The binder covers a stretch of exposed strand, the loops around it and a neighbouring group of helices on its target, a DUF7832 domain-containing protein from Gammaproteobacteria. It is a 63-residue minibinder. Every complex described here is a model, and every outcome is a prediction drawn from those models, not a measurement.

The target sequence is: MNHSGARSRNRTAKGPLLAVMVIRCQSGSEKSTGIPISSGAAMKYDDASWHYNGNFPSDLPSAAGATHIGMFLAWMLLNKLASEELLEDAESEVAALTKRELTGSAFVISMLDEKLTDQEFNDIGNAFALAYYEGLNNDSRYIDDYLLAFSVTQDEVYSVPDTWANFDKLSPLMDARFAEWQAMGKPEYIV

The starting binder is: MKREIFLAVFANGESFYVRLEIDENGRYKLYTYDDEDEEDKAEPAPIFQRRPIMEAIEKVLAQ

A model of the two together, with the target as the first chain:
Amino acid sequence: MNHSGARSRNRTAKGPLLAVMVIRCQSGSEKSTGIPISSGAAMKYDDASWHYNGNFPSDLPSAAGATHIGMFLAWMLLNKLASEELLEDAESEVAALTKRELTGSAFVISMLDEKLTDQEFNDIGNAFALAYYEGLNNDSRYIDDYLLAFSVTQDEVYSVPDTWANFDKLSPLMDARFAEWQAMGKPEYIV
Amino acid sequence: MKREIFLAVFANGESFYVRLEIDENGRYKLYTYDDEDEEDKAEPAPIFQRRPIMEAIEKVLAQ
């Protein structure tokens, strides 16, 4: 059973071209009156469900949608960028991750409900996540480094094994990005 | 004033929908949804797909 209402989505498919058709344009204020912007909703950087509910390899478990999220989270925890609230609420799991007894992906799944938000990081951490993970115009430098570290194409991104050995391939790239970002005065975005 | 552009995206006989937000500084954010009647359920485009989608949109909007 493939969730039989299966949608015709192929946003990651290797294909010649995405054909695009404009449906309409509008001013944002009319749309926003139905959903209060002033709610102060937390910044949400990622969600494993966006991946496994999308165009996702049928032979992979849903947890594979969290691997890239978990590697970023693990690096942030190991570099003292977690919020005080997360460190208090998940003290034993942070300790297990530090000992490499728990992967970042398992942490995201079990402790964070598969979501990565600004509630997980301190102020410097959120500035870095915005600059690096989110990126200007949704253009993530973290994804560039992820693809480079594992020599994978977009068709292969969810097949990267969730291992500390793979984390060690990625972490030096993240170290360099963080050091450079700090040296440049913490610009809003890494471009 | 923030603007929104709604688009249908087609690849390999498949389709989905995009809401492109453009803020007052010209910065973009991409949201996707599966069916025309699901605009209120749009979520941020999956991080791996954002660049390919934006490149395709830019070609159309540049015409």
């Amino acid at each position: 059973m493939n969730h039989s209402g299966a949608r015709s989505r192929n946003r990651t498919a290797k294909g010649p071209l995405l054909a695009v058709m404009v449906i309409r344009c509008q001013s944002g204020s009319e749309k926003s009156t139905g959903i209060p912007i002033s709610s102060g909703a937390a910044m949400k950087y990622d969600d494993a469900s966006w991946h496994y509910n999308g165009n996702f390899p049928s032979d992979l478990p849903s947890a594979a949608g969290a691997t890239h999220i978990g590697m970023f989270l693990a690096w942030m925890l190991l570099n003292k960028l977690a919020s005080e609230e997360l460190l208090e609420d998940a003290e034993s799991e942070v300790a297990a991750l530090t000992k490499r007894e728990l992967t970042g992906s398992a942490f995201v799944i079990s402790m964070l409900d598969e979501k990565l938000t600004d509630q997980e990081f301190n102020d410097i951490g959120n500035a870095f996540a915005l600059a690096y993970y989110e990126g200007l115009n949704n253009d993530s430098r973290y994804i560039d480094d992820y693809l480079l570290a594992f020599s994978v194409t977009q068709d292969e991104v969810y097949s990267v094994p969730d291992t500390w050995a793979n984390f060690d391939k990625l972490s030096p790239l993240m170290d360099a990005r963080f050091a450079e970002w700090q040296a440049m005065g913490k610009p809003e975005y890494i471009v | 004033m923030k603007r929104e552009i709604f688009l249908a995206v087609f690849a390999n006989g498949e389709s989905f929908y995009v809401r492109l937000e453009i803020d007052e500084n010209g910065r973009y954010k991409l949201y996707t949804y599966d069916d025309e009647d699901e605009e209120d359920k749009a979520e941020p485009a999956p991080i791996f797909q954002r660049r390919p989608i934006m490149e395709a949109i830019e070609k159309v909007l540049a015409q």

Each trial alters the baseline, meaning the best design so far, which is replaced only when a variant improves on it.

The first trial is E4K. In the binder's first strand, Glu4 pairs backbones with the target's Gln26 and makes a further hydrogen bond to it. Does E4K sacrifice predicted binding strength? No, strength is preserved. Lys4 loses the extra bond but keeps the backbone pairing, which probably matters more.

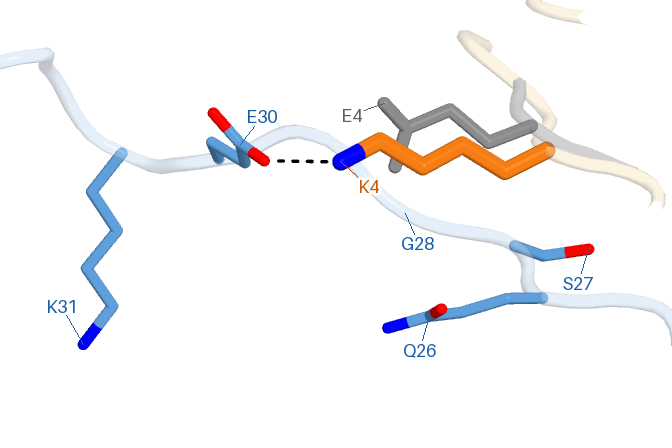
E4K near the target's Gln26 and Lys31, with the old side chain gray, the new one orange and target residues blue. Dashes in these pictures mark polar contacts in a single prediction; only those that persist from model to model count as bonds in the text.

Next comes F16M+Y17Q+R51Q. In the binder's second strand, Phe16 has no lasting target contact and Tyr17 rests against the target's Ile23. The binder's helical Arg51 forms salt bridges with the target's Asp139 and Asp144, close to the like-charged Arg141. Would this variant be expected to bind any differently from the baseline? Yes, far more weakly. The model cannot place it reliably. Losing the salt bridges is a plausible cause, but the three changes cannot be separated.

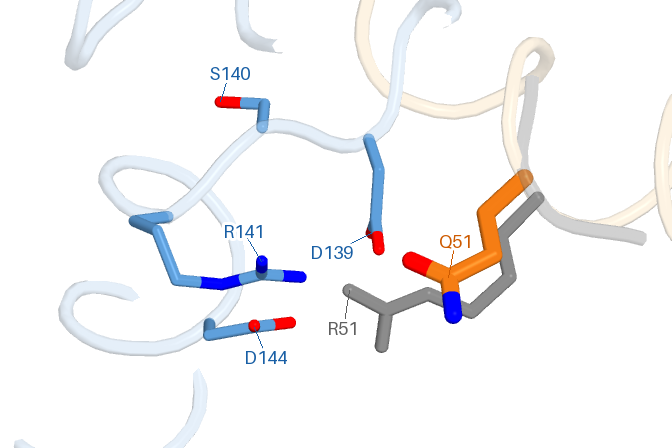
R51Q by the target's Asp139, Arg141 and Asp144.

K2F alters a binder loop residue, Lys2, that pairs backbones with the target's Gly28. Is the K2F variant a stronger predicted binder than the baseline? No, it is equivalent. Phe2 keeps the pairing and leans against the target's Glu30 and Lys31, charged residues that probably offer a ring little reward.

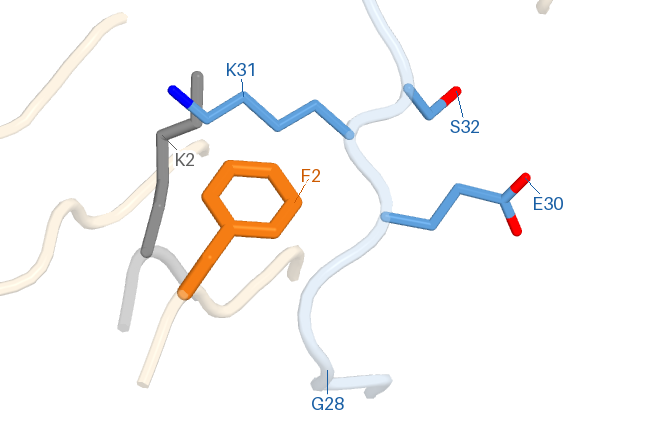
K2F beside the target's Gly28, Glu30 and Lys31.

In the same binder loop, R3G replaces an arginine that only grazes the target's Gln26. Does it cost any predicted strength? No, strength improves, and R3G joins the baseline. The pose shifts, with Gly3 making a backbone hydrogen bond to the target's Arg24. Binder Ile5 now pairs with the target's Ile23, while the hydrogen bonds from binder Lys2 and Glu4 to the target's Gly28 and Gln26 disappear. Glycine's flexibility may let the strand settle into a different alignment.

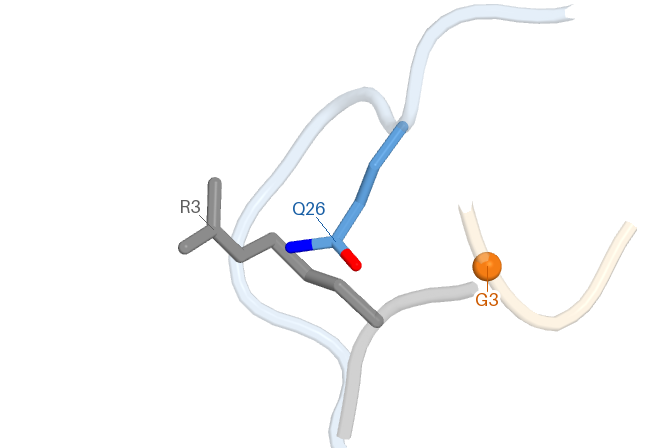
R3G near the target's Gln26, with the old binder laid onto the new pose.

R50I falls in the binder's helix, where Arg50 forms a salt bridge with the target's Glu134 and touches Asn138. Would it change predicted binding? Yes, binding is weaker. Ile50 still reaches Asn138 but has no charge to offer Glu134, the likely reason for the drop.

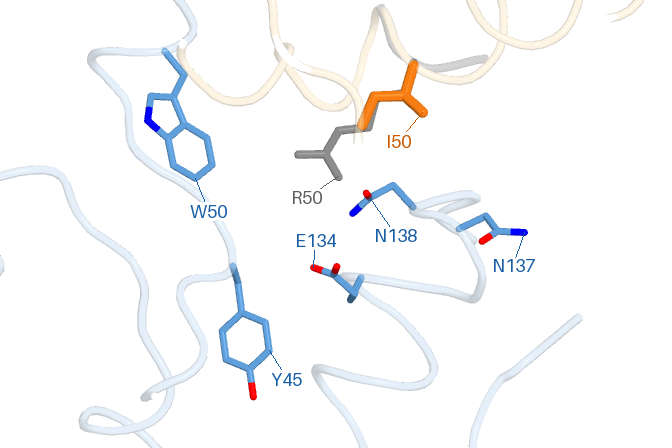
R50I with the target's Glu134 and Asn138.

E4K now returns on the Gly3 baseline, where binder Glu4 lies against the target's Cys25 and Gln26. Is this variant predicted to be the stronger binder? Yes, it is stronger, and E4K is carried forward. Lys4 touches only Cys25, binder Gly3 loses its bond to the target's Arg24, and binder Pro52 meets the target's Gln154. These contacts do not readily explain the gain, but they come with a lesson: a change that is neutral in one pose can help in another.

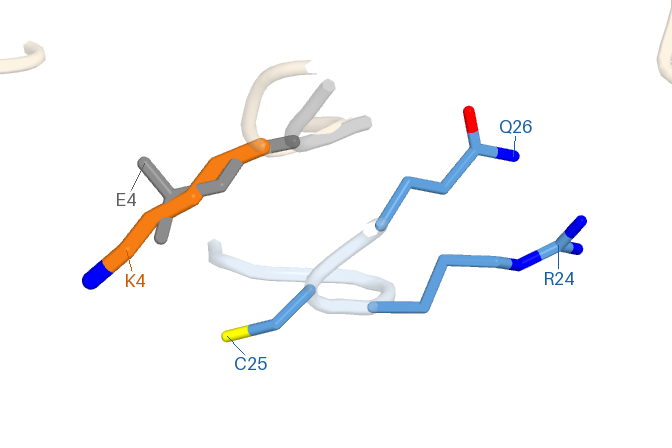
E4K among the target's Arg24, Cys25 and Gln26.

A11L sits in the loop after the binder's first strand. Ala11 pairs backbones with the target's Lys14 and Pro16 and nestles against Gly15 and Pro16. Does A11L give up modelled strength? Yes, it does. Leu11 contacts the target's Leu18 and Asn55 instead, and the pose shifts, separating binder Ile5 from its backbone partners. Leucine is probably too bulky for alanine's niche.

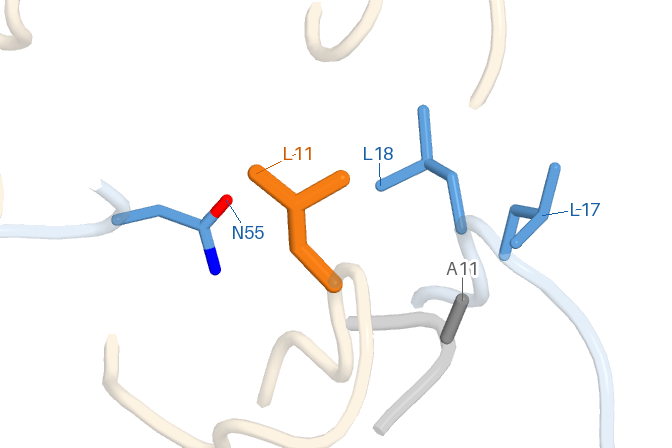
A11L near the target's Leu18 and Asn55, with the old binder laid onto the new pose.

P44A changes a binder loop proline that lies against the target's Trp50. Would the variant be expected to bind differently from the baseline? Yes, far more weakly. Ala44 still touches Trp50, so the contacts say little about why. Proline's ring may cover the tryptophan better and stiffen the loop leading into the helix.

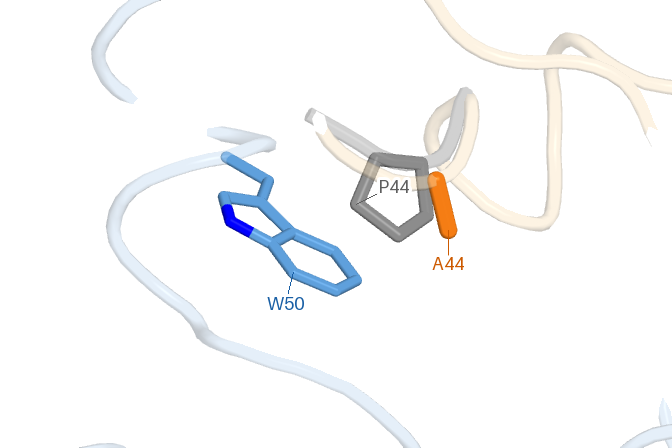
P44A against the target's Trp50.

F48L concerns the binder's helical Phe48, which is surrounded by the target's His51, His68, Ile143, Tyr146, Val157 and Tyr158. Is the F48L variant stronger in the prediction? No, it is far weaker. No dependable bound arrangement emerges. Leucine is hydrophobic too, but this ring-lined pocket seems to need a larger, flat side chain.

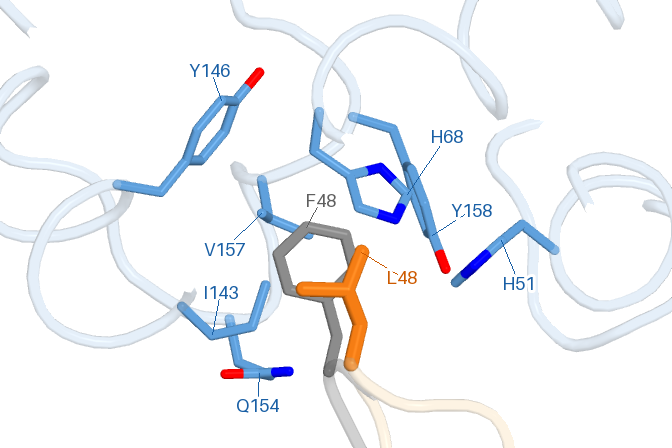
F48L amid the target's His51, His68, Ile143, Tyr146, Val157 and Tyr158.

K2L+F10Y+R51N spans three binder sites. Lys2 now touches the target's Ser27, Phe10 touches its Lys14 and Asn55, and Arg51 still bridges to its Asp139 and Asp144. Does the combination sacrifice predicted strength? Yes, a great deal. The binder's placement becomes uncertain. Both combinations that remove Arg51 end this way, which casts suspicion on that loss without isolating it.

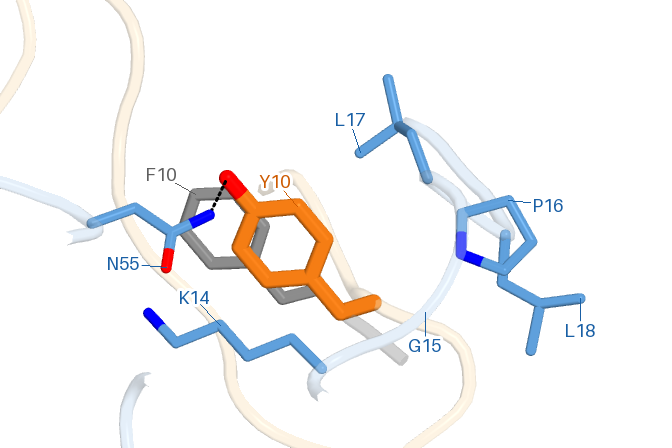
F10Y near the target's Lys14, Pro16 and Asn55.

A56F enlarges a residue of the binder's helix, Ala56, that touches the target's Val20. Would predicted binding be any different? Yes, it is far weaker. Phe56 spreads across the target's Leu17, Leu18, Ala19 and Val20, but the pose shifts and binder Ile5 loses its strand pairing. The ring probably crowds the interface, despite touching more of the target.

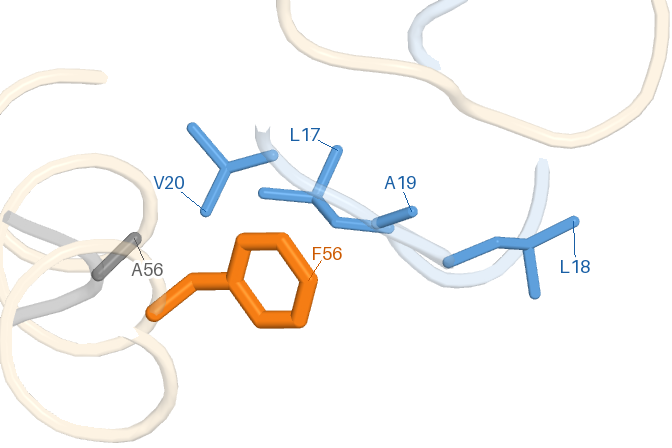
A56F alongside the target's Leu17, Leu18, Ala19 and Val20.

A11G revisits binder Ala11, whose methyl group sits by the target's Gly15 and Pro16. Is this variant a stronger modelled binder than the baseline? No, it is much weaker. Gly11 keeps the backbone bonds to the target's Lys14 and Pro16 but loses the snug packing and may loosen the loop. Taken with the leucine result, this suggests the site suits a small side chain.

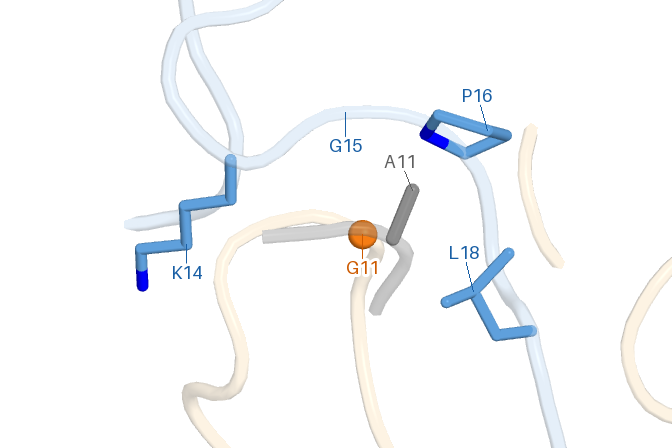
A11G by the target's Lys14, Gly15 and Pro16.

I5R alters the binder's first strand, where Ile5 meets the target's Ile23 and Arg24 through both backbone bonds and packing. Is predicted strength sacrificed? Yes, heavily. The pose shifts, and Arg5 merely brushes the target from Ile23 to Gln26. Isoleucine favors strands and suits a hydrophobic neighbour, whereas arginine may be repelled by the target's Arg24.

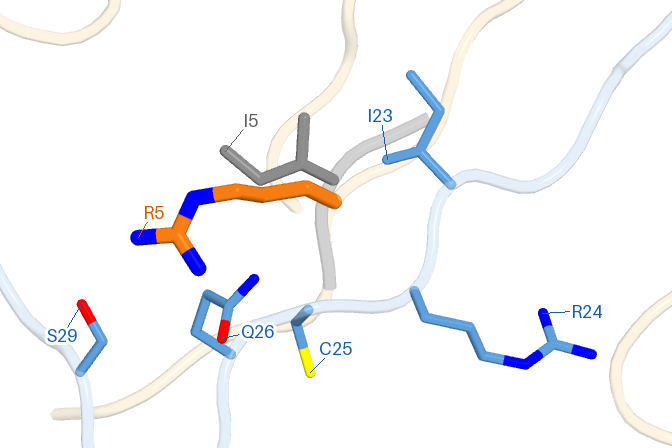
I5R along the target's Ile23, Arg24, Cys25 and Gln26.

E43F replaces a binder loop glutamate that touches the target's Trp50 and hydrogen bonds to it. Would the variant bind differently in the model? Yes, far more weakly. Phe43 contacts the target's Trp50 and Ile35 but cannot accept that hydrogen bond, and the added hydrophobic contact apparently does not compensate.

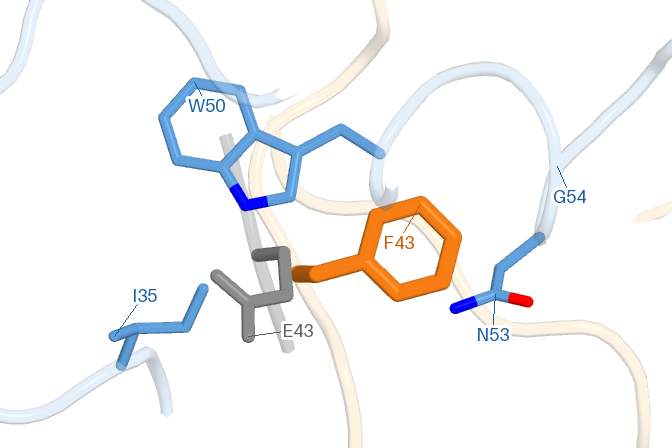
E43F beside the target's Ile35 and Trp50.

E14K+Y28K+M54Q touches two binder strands and the helix. Binder Glu14 forms a salt bridge with the target's Lys14, binder Tyr28 touches the target's Asn137 and bonds to it through the backbone, and binder Met54 has no persistent contact. Is this variant expected to be stronger than the baseline? Yes, it is, and all three changes are kept. Binder Lys14 gives up the salt bridge and lies against the target's Asn55, Lys28 keeps the Asn137 contacts, and Gln54 hydrogen bonds to the target's Asn138. Binder Asn12 also gains a bond to Asn55. The new polar bonds may help, though no single change can be credited.

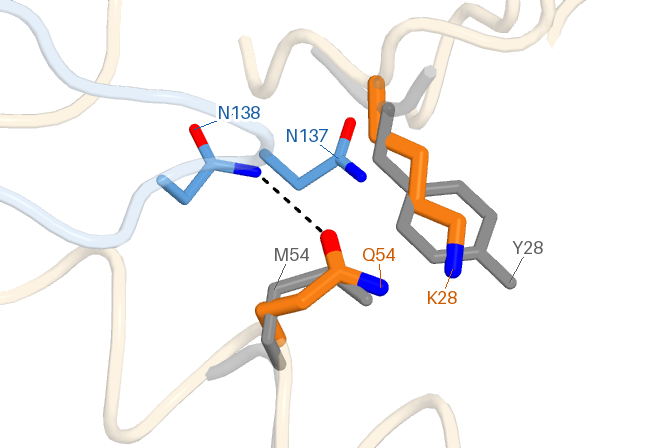
Y28K+M54Q near the target's Asn137 and Asn138.

L30H lies in the binder's third strand, where Leu30 rests against the target's Asn138. Does it cost predicted strength? Yes, a lot. His30 hydrogen bonds to Asn138, but binder Gln54 loses its own bond to that residue. Histidine may compete for the same partner while packing less well than leucine.

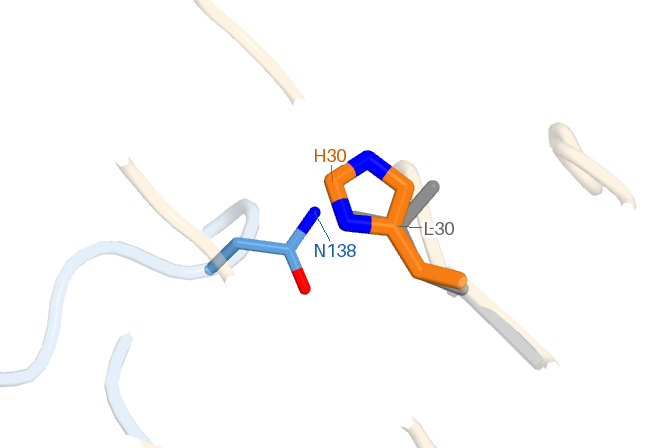
L30H next to the target's Asn138.

F10K changes the binder's strand residue Phe10, which now touches the target's Gly15, Pro16, Leu17 and Asn55. Would predicted binding differ from the baseline? No, it is essentially the same, so the baseline stays. Lys10 loses those contacts but pairs backbones with the target's Ala19, and the strand regains pairings seen in the starting design. These may offset the missing ring.

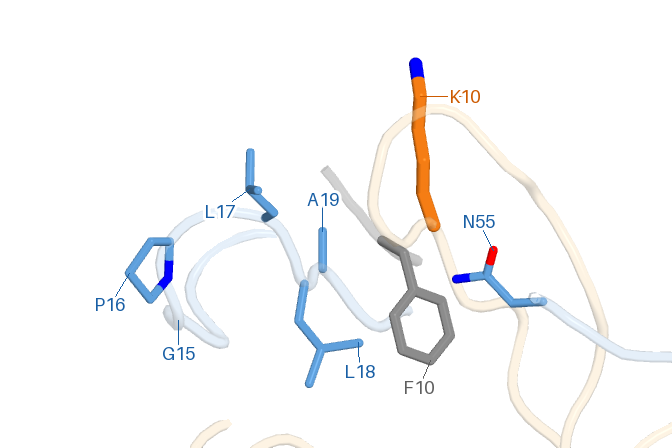
F10K near the target's Pro16, Leu17, Ala19 and Asn55.

The best design overall is therefore R3G+E4K+E14K+Y28K+M54Q. It is predicted to bind far more strongly than the start, with a confidently modelled interface.

Its sequence is: MKGKIFLAVFANGKSFYVRLEIDENGRKKLYTYDDEDEEDKAEPAPIFQRRPIQEAIEKVLAQ

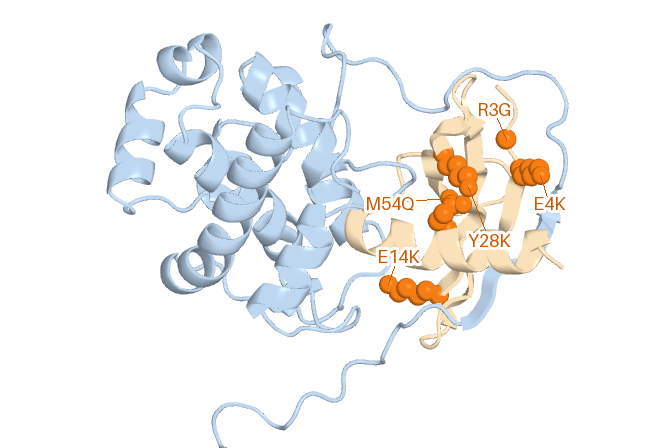
The whole final complex, with the target pale blue, the binder pale orange and the side chains that differ from the start as orange spheres.

For this target, the predictions favor a binder strand that pairs with the target from Pro16 to Arg24, with glycine at binder position 3, lysine at 4 alongside it, isoleucine at 5 and alanine at 11. They favor Phe48 in the target's pocket of histidines and tyrosines, and Glu43 and Pro44 against the target's Trp50. The helix appears to need positive charge, from Arg50 facing the target's Glu134 and, less certainly, Arg51 facing its Asp139 and Asp144. Leu30 suits the target's Asn138, and Lys14, Lys28 and Gln54 are supported as a group. Binder positions 2 and 10 each tolerate a very different side chain.

The predictions argue against bulk at binder positions 11 and 56, arginine at 5, histidine at 30, smaller residues at 11, 44 or 48, and hydrophobic replacements for the charged partners at 43 and 50.